Researcher: The target is the co-chaperone HscB from Enterobacteriaceae: MDYFTLFGLPAQYPIDLQALTIRFQDLQRQYHPDKFASGTQAEQLAAVSHSATINQAWQTLRHPLARAEYLLSLHGFDLASEQHTGTRHGVSDGTAGTARRAG

The starting design is an 81-residue minibinder: MFFLKKLIKKIKLGKKEFLKDALKEIVVIFEEAKKDPKVRKELKKEYIEFKEAVKNNKKGKKILKAIEILLKDLFEDVDEN

The predicted pose of the binder on its target:
């Protein structure tokens, strides 16, 4: 599932940033760890992981350059040429897998 | 607004980093074109010139495809073939 589909948006460069923000806030409410406070520890960890994925997708699509790079990667372009998309610290946010990480 | 002419020259250098650097400039112009119809009209003219200039260049065609993906819905009101 790509990030555009996650937010119910067309896979194109021009997107409605207001709709993106609204959908992001709705998804974060659905998967907020507080919703799983009575769940098992595994369920709480899954909720945190899901929320982090939603945040990563949002950070990617809200930024014009990151959005463009992501969209082109869906079409087979190798612009994010970092060999390790996951970093050694385990956080998968936009600081991971950048050109700063030399391949 | 003649950054696509500079892009044509960079394509002839054939560097892989070139597409990533070009994308930074392309994105800046797209954001301006969203705000200003004059910039959007000029960008369309430059796109047509770029398409002709790179029609016989494999690396240029690859970059052209990337531009077309990003521009797909930007020129909806200015439909000229």
């Amino acid at each position: 599932m790509d990030y555009f589909t996650l937010f119910g948006l067309p896979a194109q460069y021009p997107i409605d940033l207001q709709a993106l923000t609204i959908r992001f806030q709705d998804l974060q409410r659905q998967y907020h760890p507080d919703k799983f406070a009575s769940g098992t520890q595994a369920e709480q960890l899954a909720a945190v992981s899901h929320s982090a994925t939603i945040n990563q997708a949002w950070q990617t699509l809200r930024h014009p350059l990151a959005r463009a790079e992501y969209l082109l990667s869906l079409h087979g372009f190798d612009l994010a040429s970092e060999q390790h998309t996951g970093t050694r610290h385990g956080v998968s946010d936009g600081t991971a897998g950048t050109a700063r990480r030399a391949g | 607004m003649f950054f696509l002419k500079k892009l044509i020259k960079k394509i002839k250098l054939g560097k892989k980093e070139f597409l990533k650097d070009a994308l930074k400039e392309i994105v800046v112009i797209f954001e301006e074109a969203k705000k200003d119809p004059k910039v959007r009209k000029e960008l369309k003219k430059e796109y047509i010139e770029f398409k002709e200039a790179v029609k016989n260049n494999k690396k240029g065609k690859k970059i052209l495809k990337a531009i077309e993906i990003l521009l797909k819905d930007l020129f909806e009101d200015v439909d000229e073939n």

Where do they meet?

Modeller: All structures and binding outcomes here are computed predictions, not assay results. Binder helix 2 lays L23 and V27 against the target's P64–L72 stretch. Helix 4 sets A66, I69 and L70 on a largely hydrophobic surface including target Y13, L71, L72 and F77.

Researcher: What happens with K20V and I69L?

Modeller: The candidate is a poorer predicted binder. V20 gains packing against target L79 and E82, but L69 loses target L71. Leucine branches differently from isoleucine, which may spoil the fit.

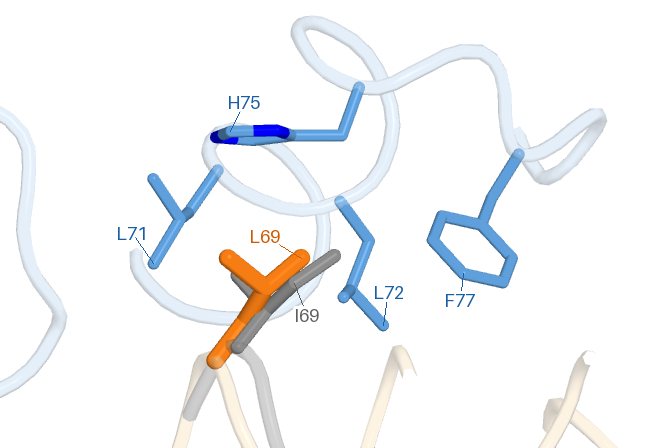
I69L beside target L71, L72 and H75, with the old side chain gray, the new orange and target residues blue. Here and below, any dashes link polar atoms that lie close in one sampled model; a bond that most other predictions lack is treated as absent in the text.

Researcher: And F30H with A66M?

Modeller: That gives a better predicted binder, which becomes the working design. H30 still meets target Y13, and M66 keeps target L72 and F77, perhaps filling that space more fully than alanine. Binder D73 gains target P14, while some contacts go, including binder E31's hydrogen bond to Y13. Either mutation could be responsible.

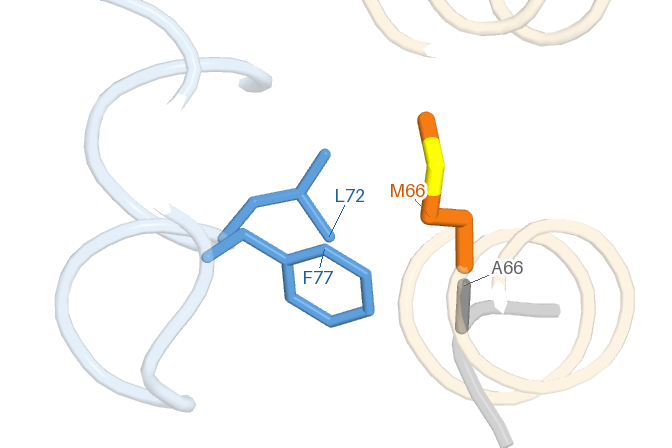
A66M beside target L72 and F77.

Researcher: What about E31D and K62R?

Modeller: Predicted binding is about the same, so neither is kept. Neither acid at binder position 31 holds a target contact. R62 rests on target F77, which lysine only grazed, without evident benefit.

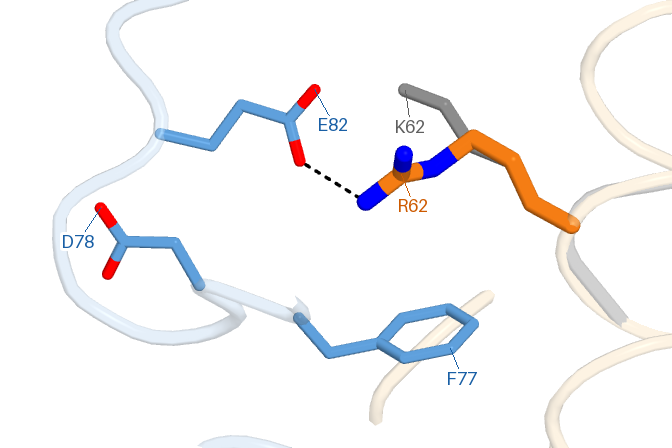
K62R near target F77, with the old binder overlaid on the new pose.

Researcher: How do K65W and L70F fare?

Modeller: They make a much poorer predicted binder. W65 adds target H75 and F70 adds target L71, but binder I69 loses target L72 and binder D73 loses target P14. The bulky rings may displace their neighbours on helix 4.

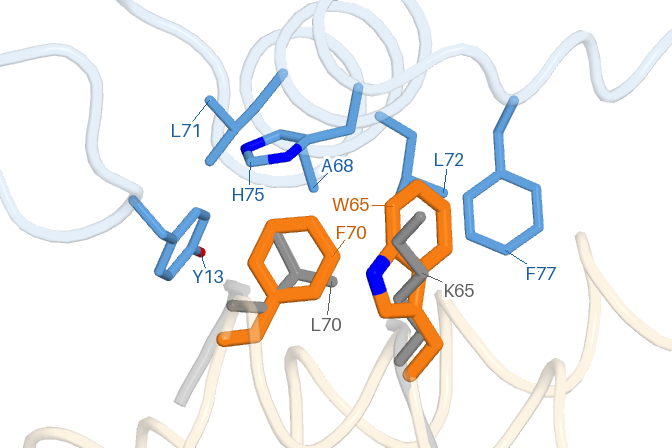
L70F and K65W among target Y13, L71, L72, H75 and F77.

Researcher: What do E17R and L19Y do?

Modeller: The candidate is a comparable predicted binder and is set aside. Binder loop position 17 still only brushes target E82. Y19 loses target L79 but keeps the hydrogen bond to E82, which uses the backbone and so need not depend on leucine.

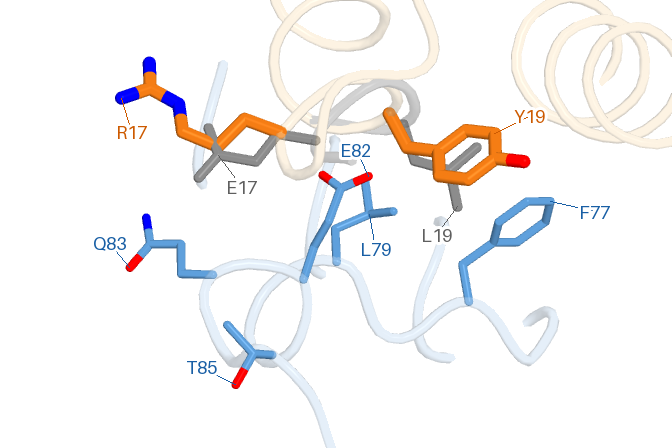
L19Y and E17R near target L79, E82 and Q83.

Researcher: And E31L with I69S?

Modeller: This is a far poorer predicted binder. Binder position 31 remains out of contact, while S69 keeps only target H75, giving up L71 and L72. Small, polar serine probably cannot cover those leucines.

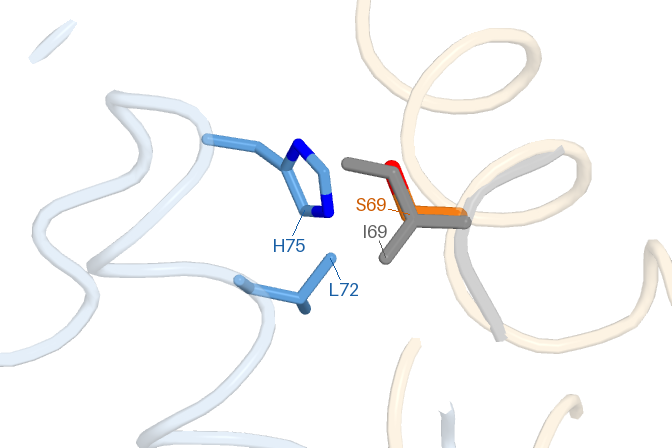
I69S near target L72 and H75, with the old binder overlaid on the new pose.

Researcher: What if E17R comes with I69F?

Modeller: The result is a poorer predicted binder. F69 retains target L71, L72 and H75, and binder R17 and F18 gain backbone hydrogen bonds to target E82. The contacts don't explain the decline.

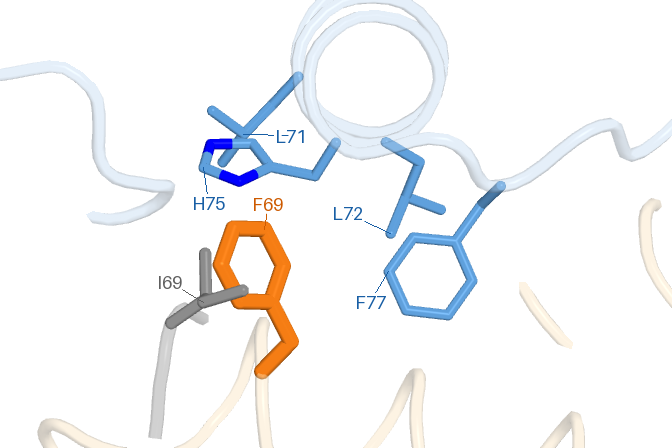
I69F beside target L71, L72 and H75.

Researcher: How about K16E and K65H?

Modeller: The predicted binder is neither better nor poorer, and the working design stands. Binder loop position 16 loses only a faint contact with target E82, and H65 lies against target F77 as lysine did.

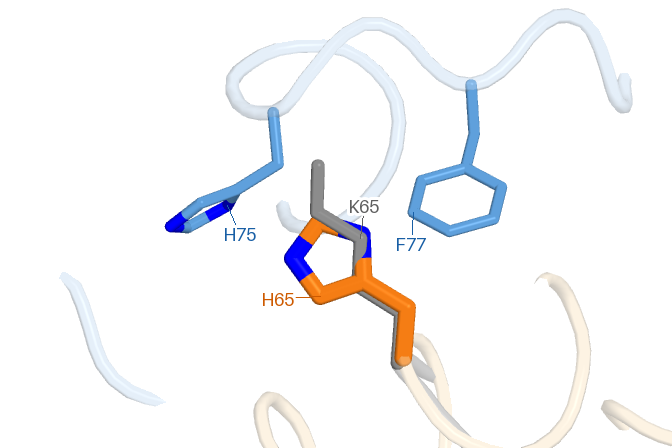
K65H beside target H75 and F77.

Researcher: And K20W with L70F?

Modeller: Together they give a much poorer predicted binder. W20 trades lysine's salt bridge to target E69 and backbone hydrogen bond to E82 for packing on target L65, E69, L79 and Q83. Binder I69 and D73 lose the same contacts as in the earlier L70F candidate, casting suspicion on the phenylalanine.

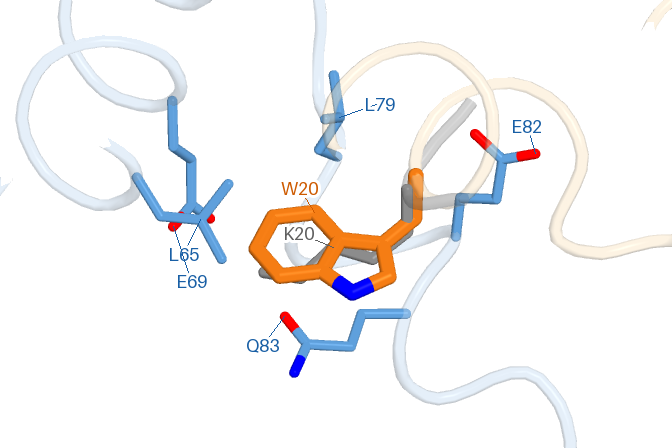
K20W among target L65, E69, L79 and Q83.

Researcher: What comes of F3L and K20Y?

Modeller: This candidate is a better predicted binder, and both mutations enter the working design. Y20 leans on target Q83, giving up lysine's bonds to target E69 and E82. Binder position 3 has no stable contact either way, so tyrosine seems the likelier cause, though it is not isolated.

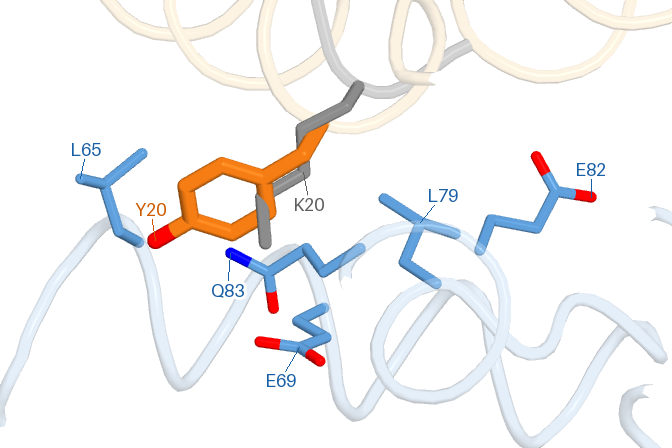
K20Y near target E69, E82 and Q83.

Researcher: From there, what about Y20R and L23V?

Modeller: They yield a poorer predicted binder. R20 restores the salt bridge to target E69 but leaves Q83. V23 keeps target L65 and gains L72, yet loses A68, E69 and L79; valine may be too short to span that patch.

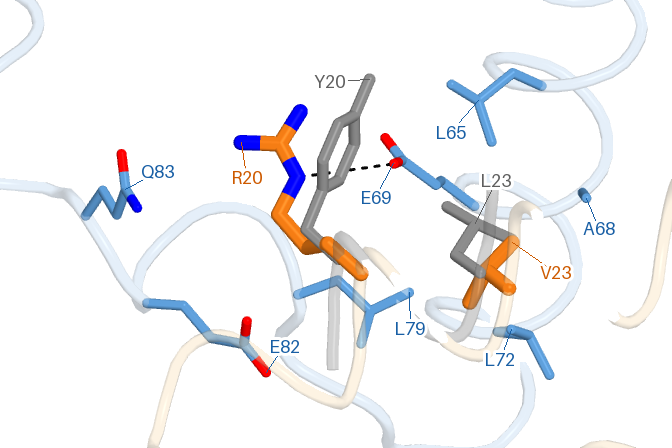
L23V and Y20R among target L65, A68, E69, L79 and Q83.

Researcher: And K59R with L70A?

Modeller: That pair makes a poorer predicted binder. Binder position 59 stays off the interface. Where leucine covered target Y13, A68 and L72, A70 hardly reaches Y13, probably leaving a hydrophobic gap.

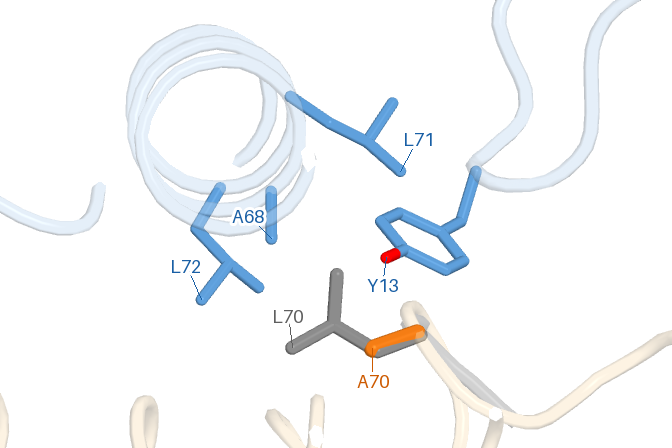
L70A beside target Y13, A68 and L72.

Researcher: What do E17I and I69E give?

Modeller: A poorer predicted binder. I17 merely skims target E82. Binder E69 gains a hydrogen bond to target H75 but loses L71, and placing a charge beside the target's leucines likely costs more than the bond returns.

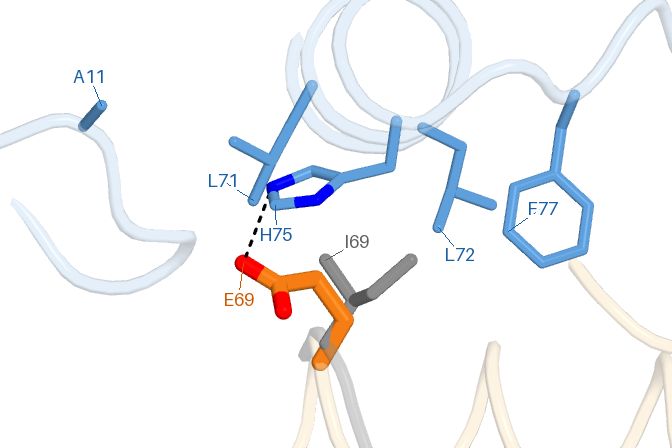
I69E beside target L71, L72 and H75.

Researcher: How do K16M and K62R compare?

Modeller: They leave a similar predicted binder and are not carried forward. Binder position 16 makes no lasting contact before or after. R62 again settles against target F77, suggesting that extra contact there adds little.

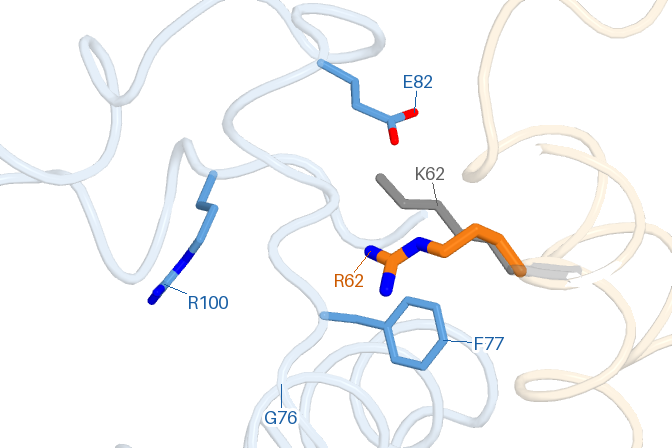
K62R near target G76 and F77.

Researcher: What about L23E and L70M?

Modeller: The candidate is a far poorer predicted binder. It cannot be placed reliably on the target, so its contacts are unknown. Both original leucines touched target A68 and its hydrophobic neighbours, where glutamate's charge is plausibly disruptive, though methionine may contribute.

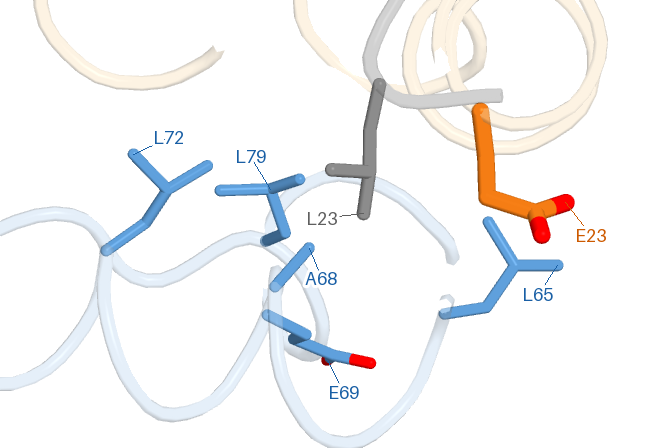
L23E near target L65, A68 and E69, with the variant overlaid on the earlier design's pose.

Researcher: And L23F with K59N?

Modeller: That too is a much poorer predicted binder. F23 keeps only target L79, losing L65, A68 and E69, while binder position 59 remains out of contact. The ring apparently fits badly where leucine sat.

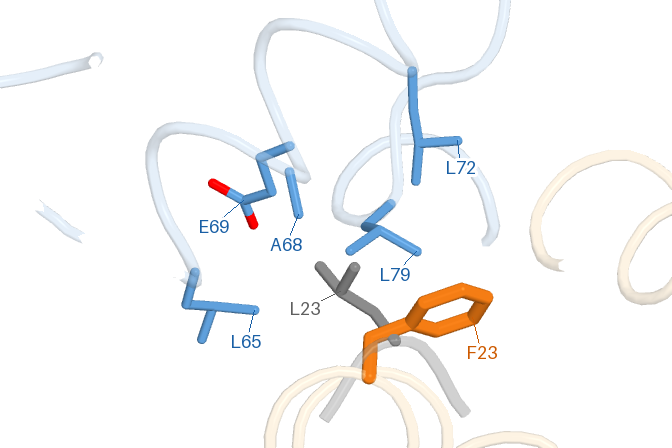
L23F among target L65, A68, E69 and L79.

Researcher: What happens with Y20F and K24P?

Modeller: A poorer predicted binder results. F20 still meets target Q83 and P24 still meets target L65, so the contacts offer no explanation. Proline may strain helix 2, or tyrosine's hydroxyl may matter.

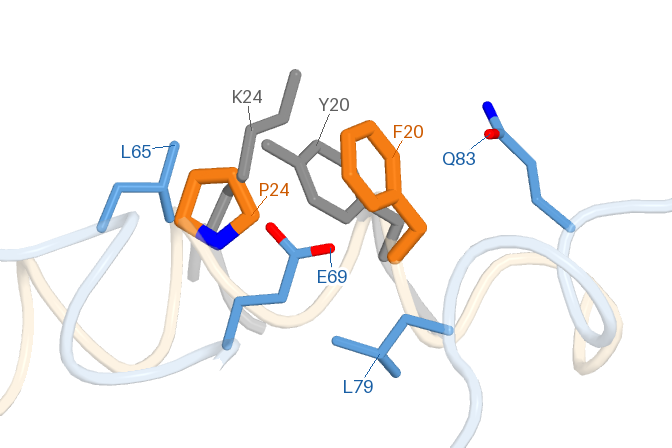
Y20F and K24P near target L65 and Q83, with the old binder overlaid on the new pose.

Researcher: And L19N with L70I?

Modeller: They produce a poorer predicted binder. I70 retains leucine's partners, but position 19 shifts from target E82 to Q83. Binder Y20 moves from Q83 to target E69, and binder K24 loses target L65. That rearrangement along helix 2 may be the cost, although isoleucine's shape could also count.

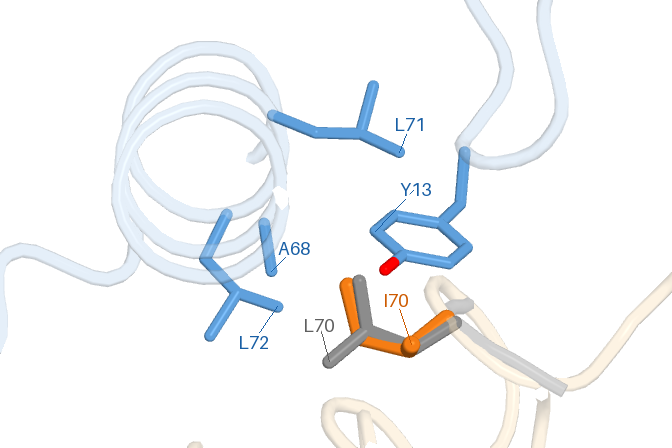
L70I beside target Y13, A68 and L72.

Researcher: Which design is best overall?

Modeller: The one carrying F3L, K20Y, F30H and A66M, a far better predicted binder than the start, with a confidently modelled interface: MFLLKKLIKKIKLGKKEFLYDALKEIVVIHEEAKKDPKVRKELKKEYIEFKEAVKNNKKGKKILKMIEILLKDLFEDVDEN

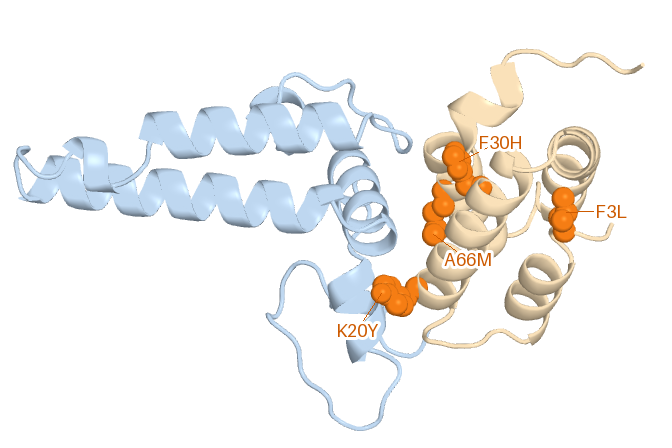
The final complex, with the target pale blue, the binder pale orange and the changed side chains as orange spheres.

Researcher: So what does this target want from a binder?

Modeller: The predictions favor a closely fitted aliphatic core: binder L23 on target L65, A68, E69 and L79; binder I69 on target L71, L72 and H75; and binder L70 on target Y13, A68 and L72. Every candidate altering one of these is a poorer predicted binder, though each carries a second mutation.

Around that core, they favor binder M66 on target L72 and F77, H30 on target Y13, and Y20 on target Q83, each supported only as half of a pair. Binder positions 16, 17, 31, 62 and 65 appear to tolerate some change. The predictions argue against shrinking the core residues, making them aromatic or charged, and possibly against proline in helix 2. An added hydrogen bond or salt bridge is not expected to make up for lost hydrophobic fit.